Researcher: The target is a CHAP domain-containing protein from Gemella morbillorum, with this sequence: MATNSWVDNGRYYVGPSGAWEQSIGKSATGRASLDSVLNIARNYLGVQSGSEEHKKIVDAYNSVNPKPVGYTAKYSDDWCDIFVTTVFQQAGLSHLIGRECGVQRHIGILEQKGIWKGKTQPKVGDIVTFDWDGGGWADHIGIVESVNNGVITTIEGNSAQYAGDTAPTKVNRKTYNWDSRYIKGYARPMY

The starting design is a 63-residue minibinder: QERFDASDPADVQKVFAAVYERSGGSFNPLSKRADRRLYELIKKVATTEDLDAIVDEIAEALR

A model of the two together, with the target as the first chain:
Amino acid sequence: MATNSWVDNGRYYVGPSGAWEQSIGKSATGRASLDSVLNIARNYLGVQSGSEEHKKIVDAYNSVNPKPVGYTAKYSDDWCDIFVTTVFQQAGLSHLIGRECGVQRHIGILEQKGIWKGKTQPKVGDIVTFDWDGGGWADHIGIVESVNNGVITTIEGNSAQYAGDTAPTKVNRKTYNWDSRYIKGYARPMY
Amino acid sequence: QERFDASDPADVQKVFAAVYERSGGSFNPLSKRADRRLYELIKKVATTEDLDAIVDEIAEALR
């Protein structure tokens, strides 16, 4: 049996034990919830900072009270966590991860909910967080779309396609080694 | 009076939100610099009385 690989055109991850990722510890309701989050995130791929769709993401975030920190997000704000918060909101799943616009504060919520796993083997649907400068303060966040042989694919808001890219940031699909030095850790929503 | 544990992420969030509210929203809570400065200063806050004593100092540092 294939291990640490995707099967069925990339719909399922087969982990180190050879078990279907979906069938390990997940219910049918949990799979539907996970699919909803990933489908919403995928539908946003390519949305650029400053676009009408980006503004709709910010507006959707701002439409729910109480607002995190009492802050109304602006279209000019960095929006990586606004994006993740909004994806879960639109899936009806804000209760799984809480709501925030700041990544390091959001990690605090994830820890409080008991779903912070740290820098350990990720699973599809995990929240991934980043600390680009290594200073101990996370500054970027995304959703793990796939895991294959230790390589993750993410969907991230406010993301540059590559270092030095001069195009507007956007909702991007990116890849990383799961243990990249830039990754602070993972949280695992209870879908 | 409420007590805070700066090593507890939930309490860090409560104090961050309180500083933002008490400052009248005088800083950008999405600023990484503001987050780092708050975290360093919040270690001096064990109670709401401690926060009351330095909330203006914290808010000014975050501007």

How does it sit on the target?

Modeller: Every structure and binding effect here is computed, not measured. On the binder's first helix, Pro9, Ala10 and Gln13 meet the target helix spanning Arg105 to Gln112, while Phe16 and Tyr20 cover the target loop from Val69 to Tyr71. The binder's loop sets Pro29 and Leu30 against that same Tyr71. Its second helix lies along target Trp137, with salt bridges to target Arg105, Asp133 and Asp139.

Researcher: Call the best design so far the parent. Do N28D, L30N and L38I make its association with the target less stable?

Modeller: Yes, the predicted association is less stable. Binder Leu30 rests on target Tyr71, Asp77 and Cys101, whereas binder Asn28 only grazes the site and Leu38, in helix 2, makes no lasting contact. The variant has no reliable pose, but a polar residue at 30 or an acid near target Asp77 could be responsible.

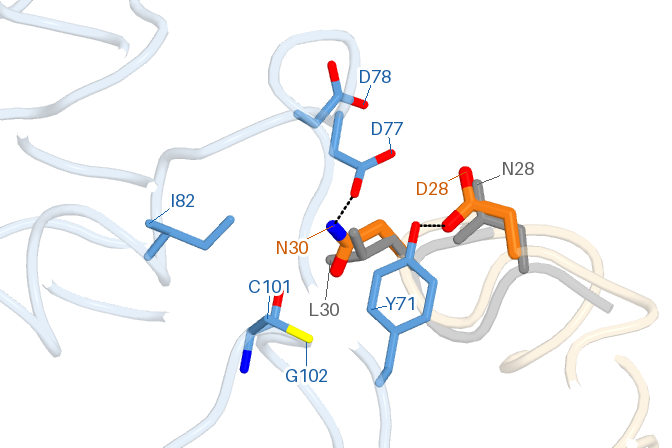
L30N and N28D near target Tyr71, Asp77 and Cys101, with old side chains gray, new ones orange and target residues blue. Dashes in these pictures mark polar contacts in a single prediction; only those that persist from model to model count as bonds in the text.

Researcher: Do P9K and Q13L make it bind better?

Modeller: No, it is predicted to bind worse. In the parent, Pro9 touches target Gly108, and Gln13 hydrogen-bonds to the backbone of target Arg105. Leucine's side chain cannot make that bond, and lysine adds positive charge near the arginine. Either might hurt, though the new contacts are uncertain.

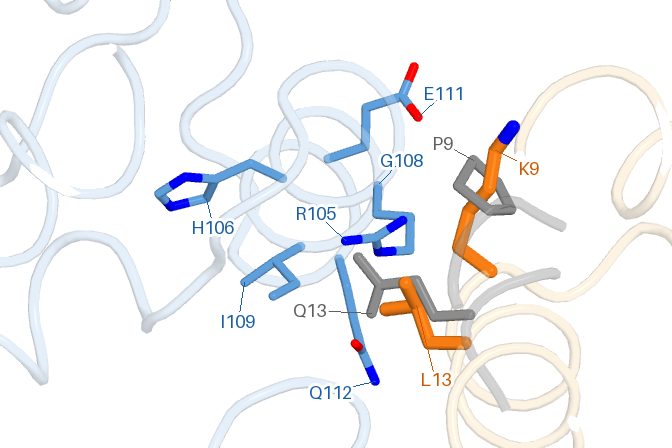
Q13L and P9K beside target Arg105, Gly108 and Ile109.

Researcher: Tighter or looser binding after F16E, N28L and D35Y?

Modeller: Much looser, as modelled, with no dependable placement. Binder Phe16 lies against target Val69 and Arg105, and binder Asp35 pairs with that arginine beside target Trp137. Charge against the valine or crowding at 35 seems a likelier cause than the change at peripheral Asn28.

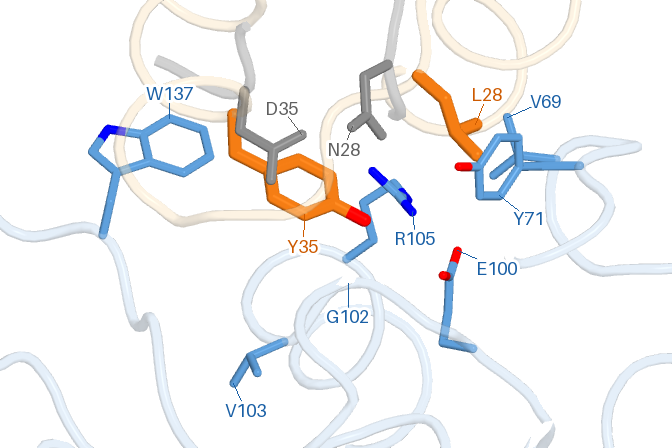
D35Y and N28L laid onto the parent's pose, near target Tyr71, Arg105 and Trp137.

Researcher: Do F16D and D35L leave binding unchanged?

Modeller: No, predicted binding falls steeply. Again an acid replaces the ring on target Val69, and a bulkier, uncharged residue replaces the partner of target Arg105. The pose is unresolved, and the two effects cannot be separated.

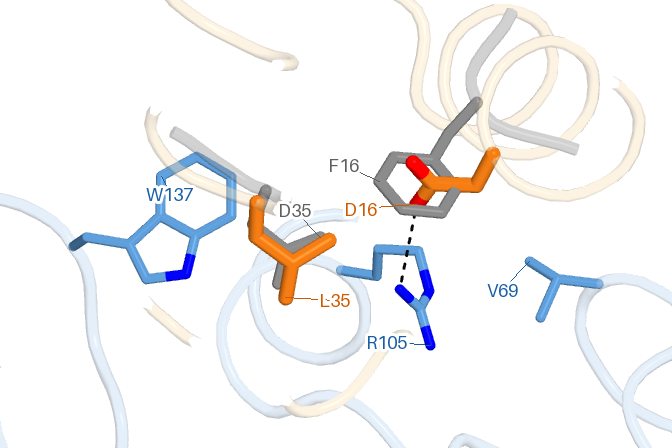
F16D and D35L with target Val69, Arg105 and Trp137.

Researcher: What do A10S, F16H and Y20F do to the strength of the complex?

Modeller: They weaken it greatly in the prediction. All three alter helix 1 contacts: Ala10 with target Gln112, Phe16 with target Val69 and Arg105, and Tyr20 with the target's Val69 loop. Added polarity at 10 and 16, or the missing hydroxyl at 20, may matter, but no trustworthy pose shows which.

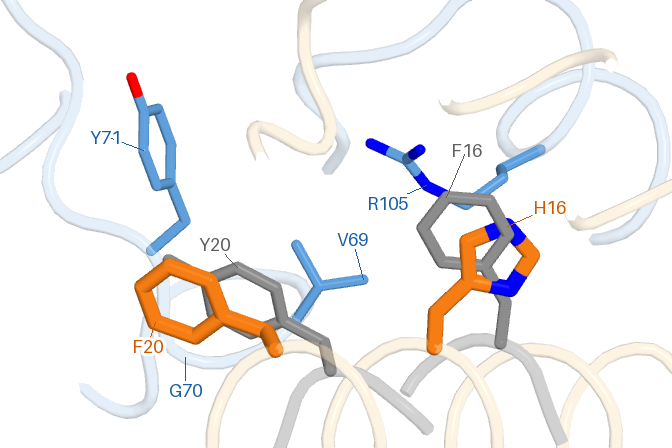
Y20F and F16H with target Val69, Gly70, Tyr71 and Arg105.

Researcher: I wonder whether P9S and L30N make this a weaker binder.

Modeller: Yes, it is expected to be weaker, and its placement is unclear. Polar side chains replace the proline on target Gly108 and the leucine on target Tyr71 and Cys101. Both designs with Asn30 lose ground, suggesting that patch prefers a nonpolar partner, though neither isolates the change.

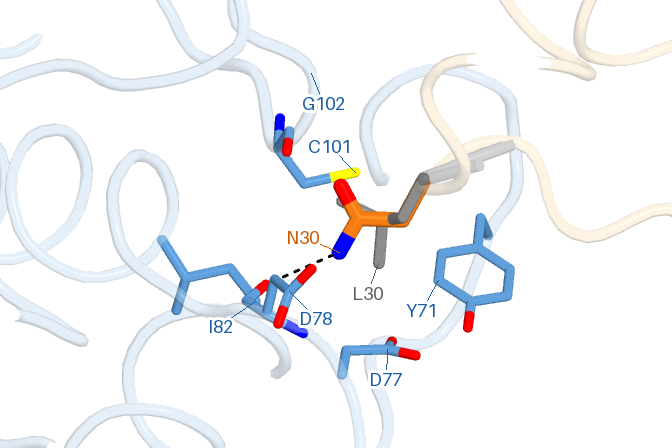
L30N among target Tyr71, Asp77 and Cys101.

Researcher: Do Q13R, N28D and L30F make the association less stable?

Modeller: Yes, far less stable by prediction. Without a settled pose, I can only infer causes. Arginine replaces the glutamine bonded to target Arg105 and may be repelled there, as may aspartate near target Asp77. A rigid ring may also fit poorly in the space binder Leu30 occupies.

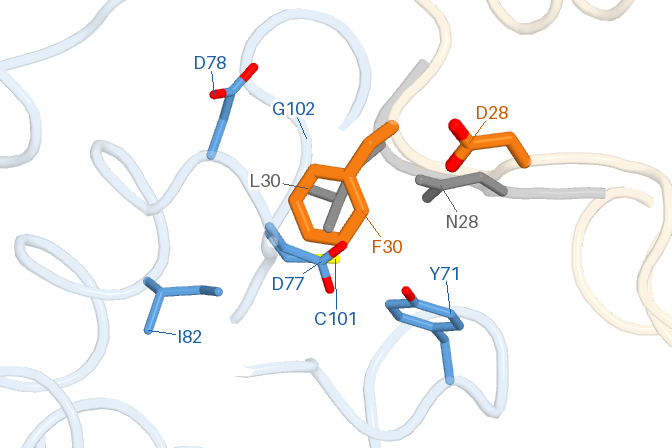
L30F and N28D near target Tyr71, Asp77 and Cys101.

Researcher: Quick question: do V15A, L30A and D50E improve binding?

Modeller: Yes, computed binding rises greatly, and this becomes the parent. Binder Ala30 keeps contact with target Asp77 and Cys101 but leaves Tyr71, which now hydrogen-bonds to binder Asn28. Binder Gln13 and Arg36 gain bonds to the target backbone at Val69 and Gly135, while binder Lys32 loses both salt bridges. The smaller residue may let the interface resettle, though the changes at 15 and 50, off the interface in helices 1 and 3, could contribute.

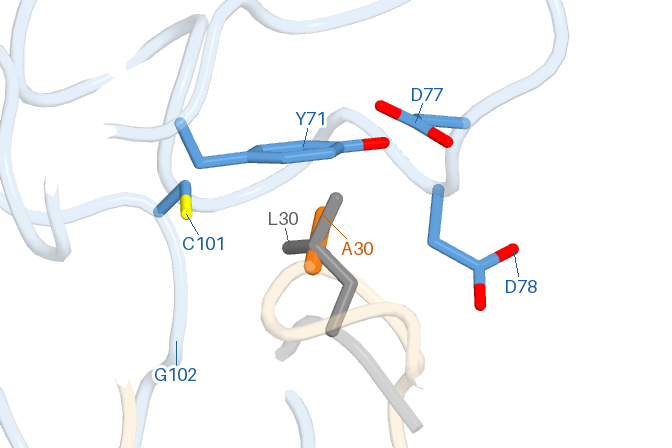
L30A with target Tyr71, Asp77 and Cys101.

Researcher: Tighter or looser after P29D, R36V and Y39R?

Modeller: Far looser in the model, with no reliable pose. Binder Pro29 nestles against target Val69 and Tyr71, and its backbone bonds to target Arg105. Binder Arg36 bridges to target Asp133 and, with Tyr39, covers target Trp137. Putting charges in place of the proline and tyrosine plausibly spoils that packing.

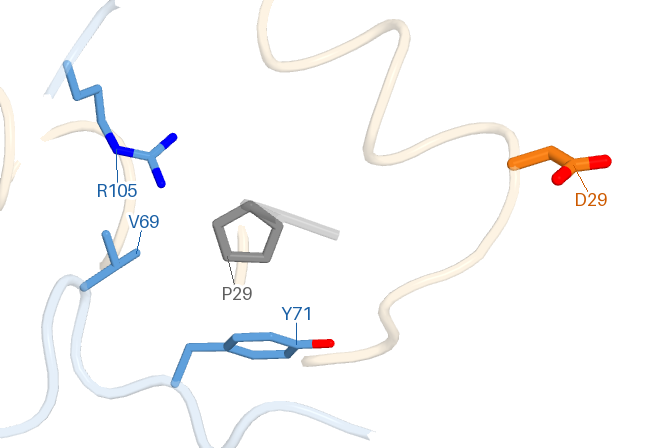
P29D laid onto the parent's pose, with target Val69, Tyr71 and Arg105.

Researcher: Do P9I and F16L leave binding unchanged?

Modeller: No, modelled binding drops sharply. Binder Ile9 still meets the target helix, touching Arg105 instead of Ile109, and binder Leu16 keeps phenylalanine's partners. However, binder Val12 loses target Arg105, and binder Gln13 loses its bond to target Val69. Helix 1 may sit less snugly, and the return of Lys32's salt bridges does not compensate.

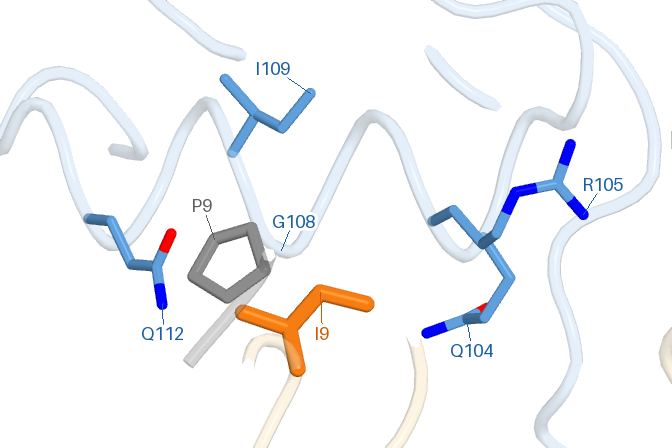
P9I against target Arg105, Gly108 and Gln112.

Researcher: What do F16A, N28R and R33N do to the strength of the complex?

Modeller: Nothing notable is predicted, so the parent stays. Binder Ala16 keeps target Val69 but loses Arg105, which binder Asp35 and Tyr39 now press against, perhaps in compensation. Binder Arg28 gives up the hydrogen bonds to target Tyr71 and Asp77, and position 33 in helix 2 remains out of contact. In this combination, the ring at 16 is dispensable.

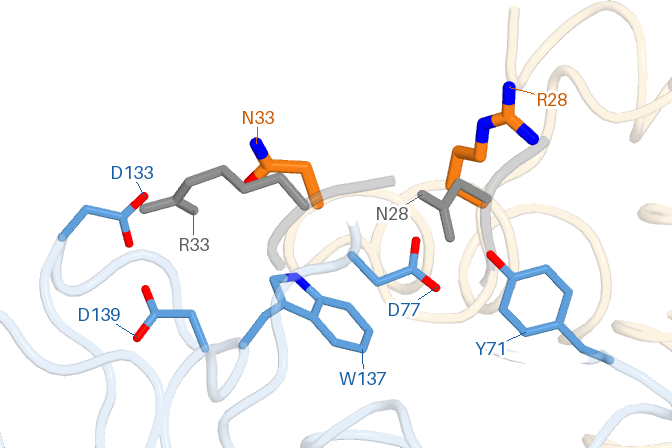
N28R and R33N with target Tyr71, Asp77 and Trp137.

Researcher: Can you tell me whether R36V and E40A make this a weaker binder?

Modeller: It is predicted to be stronger, in fact, and both changes carry forward. Binder Val36 gives up arginine's links to target Asp133 and Gly135 but stays on Trp137, which binder Ala40 now touches too. Helix 2 may gain more from nonpolar contact with that indole than from the salt bridge. This also points toward P29D or Y39R in the earlier loss involving R36V.

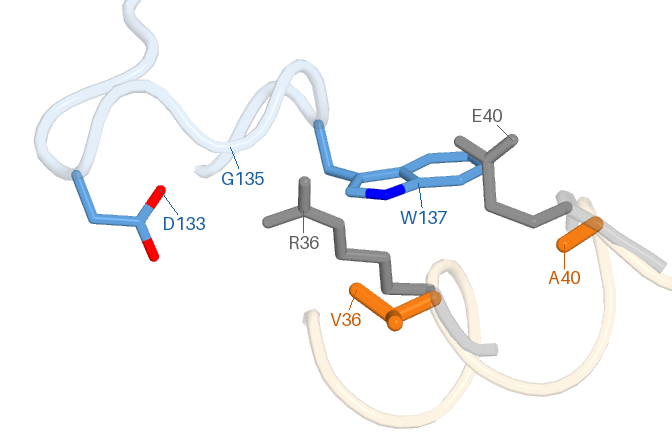
R36V and E40A near target Asp133, Gly135 and Trp137.

Researcher: Do D8N, N28D and V36R make the association less stable?

Modeller: Yes, the computed association is much less stable. Binder Asn28 hydrogen-bonds to target Tyr71 and Asp77, whereas Asp28 puts a negative charge beside that acid. Repulsion is the likeliest explanation, though the reversal at 36 may contribute despite restoring the bridge to target Asp133. Binder loop position 8 only brushes target Gln112 either way.

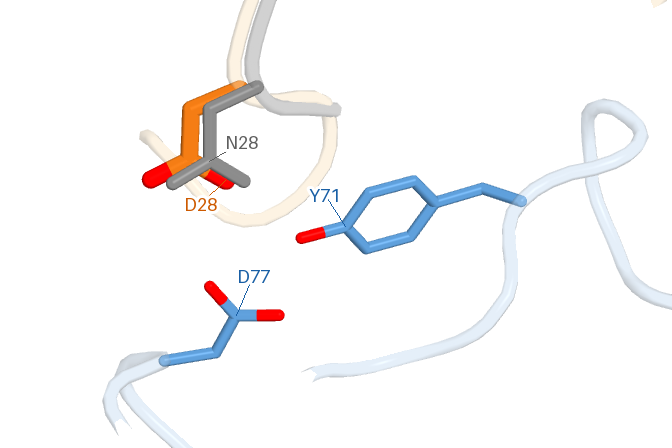
N28D beside target Tyr71 and Asp77.

Researcher: Do A30L, D35G and V36K make it bind better?

Modeller: Yes, predicted binding goes up, making this the parent. Binder Leu30 regains target Tyr71, and binder Lys36 lies on target Trp137, as its long hydrocarbon stem allows. Yet Gly35 forfeits the bridge to target Arg105, and binder Asn28 loses its hydrogen bonds, so the contacts explain the gain poorly. Alanine at 30 is evidently not essential.

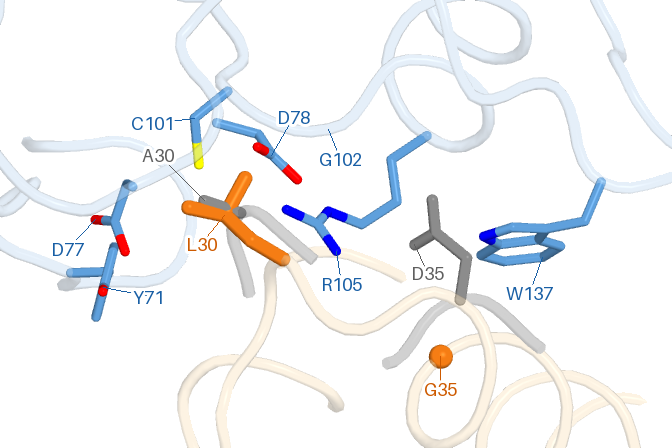
A30L and D35G with target Tyr71, Cys101, Arg105 and Trp137.

Researcher: Tighter or looser after L41V, L51V and A61E?

Modeller: Neither, really, according to the prediction, and the changes are not kept. Binder position 41 is in helix 2, and 51 and 61 are in helix 3. None holds a contact with the target before or after.

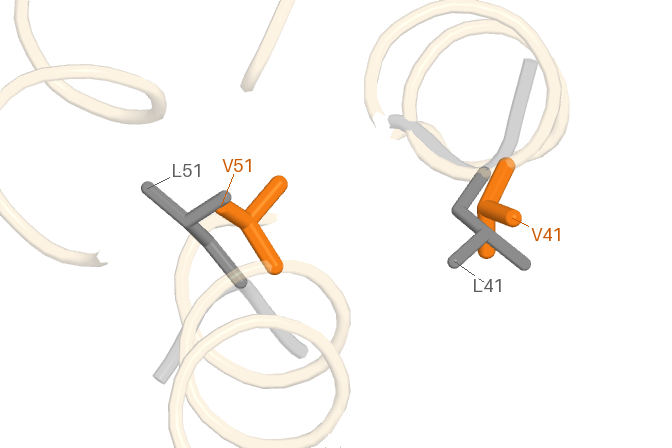
L41V and L51V, with no target residue close enough to draw.

Researcher: Do P29G and A40D leave binding unchanged?

Modeller: No, expected binding falls a long way. Binder Gly29 loses proline's packing on target Val69 and Tyr71 and its backbone bond to Arg105, while binder Leu30 slips off that tyrosine. Position 40 has no steady contact in this parent or the variant, so a more flexible, poorly seated loop is the likelier cause.

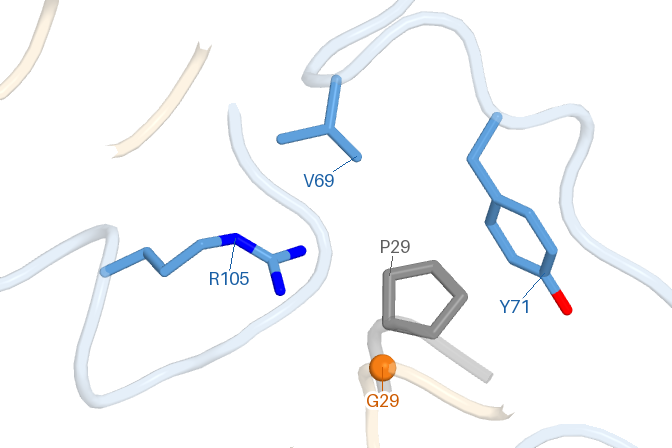
P29G with target Val69, Tyr71 and Arg105.

Researcher: What do F16W, Y20K and G35K do to the strength of the complex?

Modeller: They weaken the modelled complex severely and leave its pose uncertain. Lys20 removes the binder ring covering target Gly70 and Tyr71, and binder Trp16 may crowd target Val69. Where binder Gly35 merely skims target Trp137, lysine adds bulk and a charge that target Arg105 could repel.

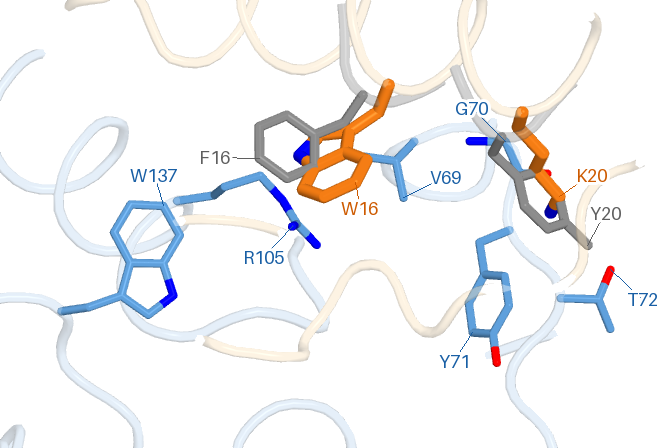
Y20K and F16W laid onto the parent's pose, with target Val69, Gly70, Tyr71 and Arg105.

Researcher: Which design is best overall?

Modeller: The one produced by A30L, D35G and V36K, which is predicted to bind far better than the start. Its net changes are V15A, D35G, R36K, E40A and D50E, giving this sequence: QERFDASDPADVQKAFAAVYERSGGSFNPLSKRAGKRLYALIKKVATTEELDAIVDEIAEALR

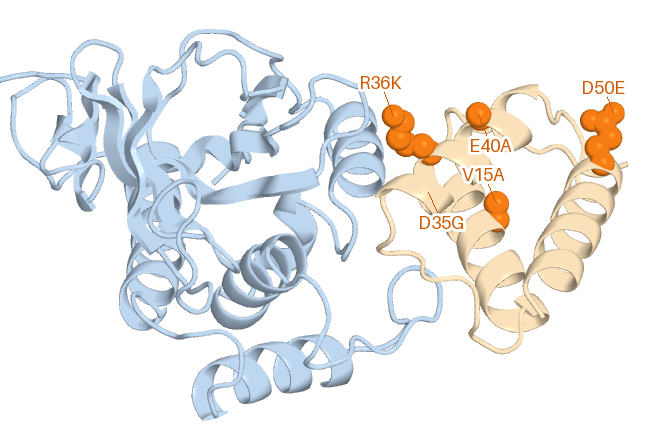
The final complex, with the target pale blue, the binder pale orange and side chains that differ from the start as orange spheres.

Researcher: What does this target want from a binder?

Modeller: The predictions favor nonpolar cover for target Val69, Tyr71 and Trp137. In the confidently modelled final interface, binder Phe16, Ala17, Tyr20, Pro29 and Leu30 cover the first two, and Lys36 and Tyr39 cover the tryptophan. Binder Pro9 and Val12 rest on the target helix. Around these, binder Asp8 and Gln13 hydrogen-bond to target Gln112 and Glu100, and binder Lys32 bridges to target Asp131, Asp133 and Asp139.

Because the changes come in groups, individual preferences are inferences. On the binder, the predictions favor proline at 9 and 29, glutamine at 13, tyrosine at 20 and 39, alanine or leucine at 30, glycine or aspartate at 35, and valine or lysine at 36. Position 16 works with phenylalanine and can tolerate alanine, although the leucine design fares badly. They disfavor acids at 16 and 29, an acid at 28 facing target Asp77, glycine at 29 and bulk at 35. Extra salt bridges do not reliably improve predicted binding, so preserve the packing first.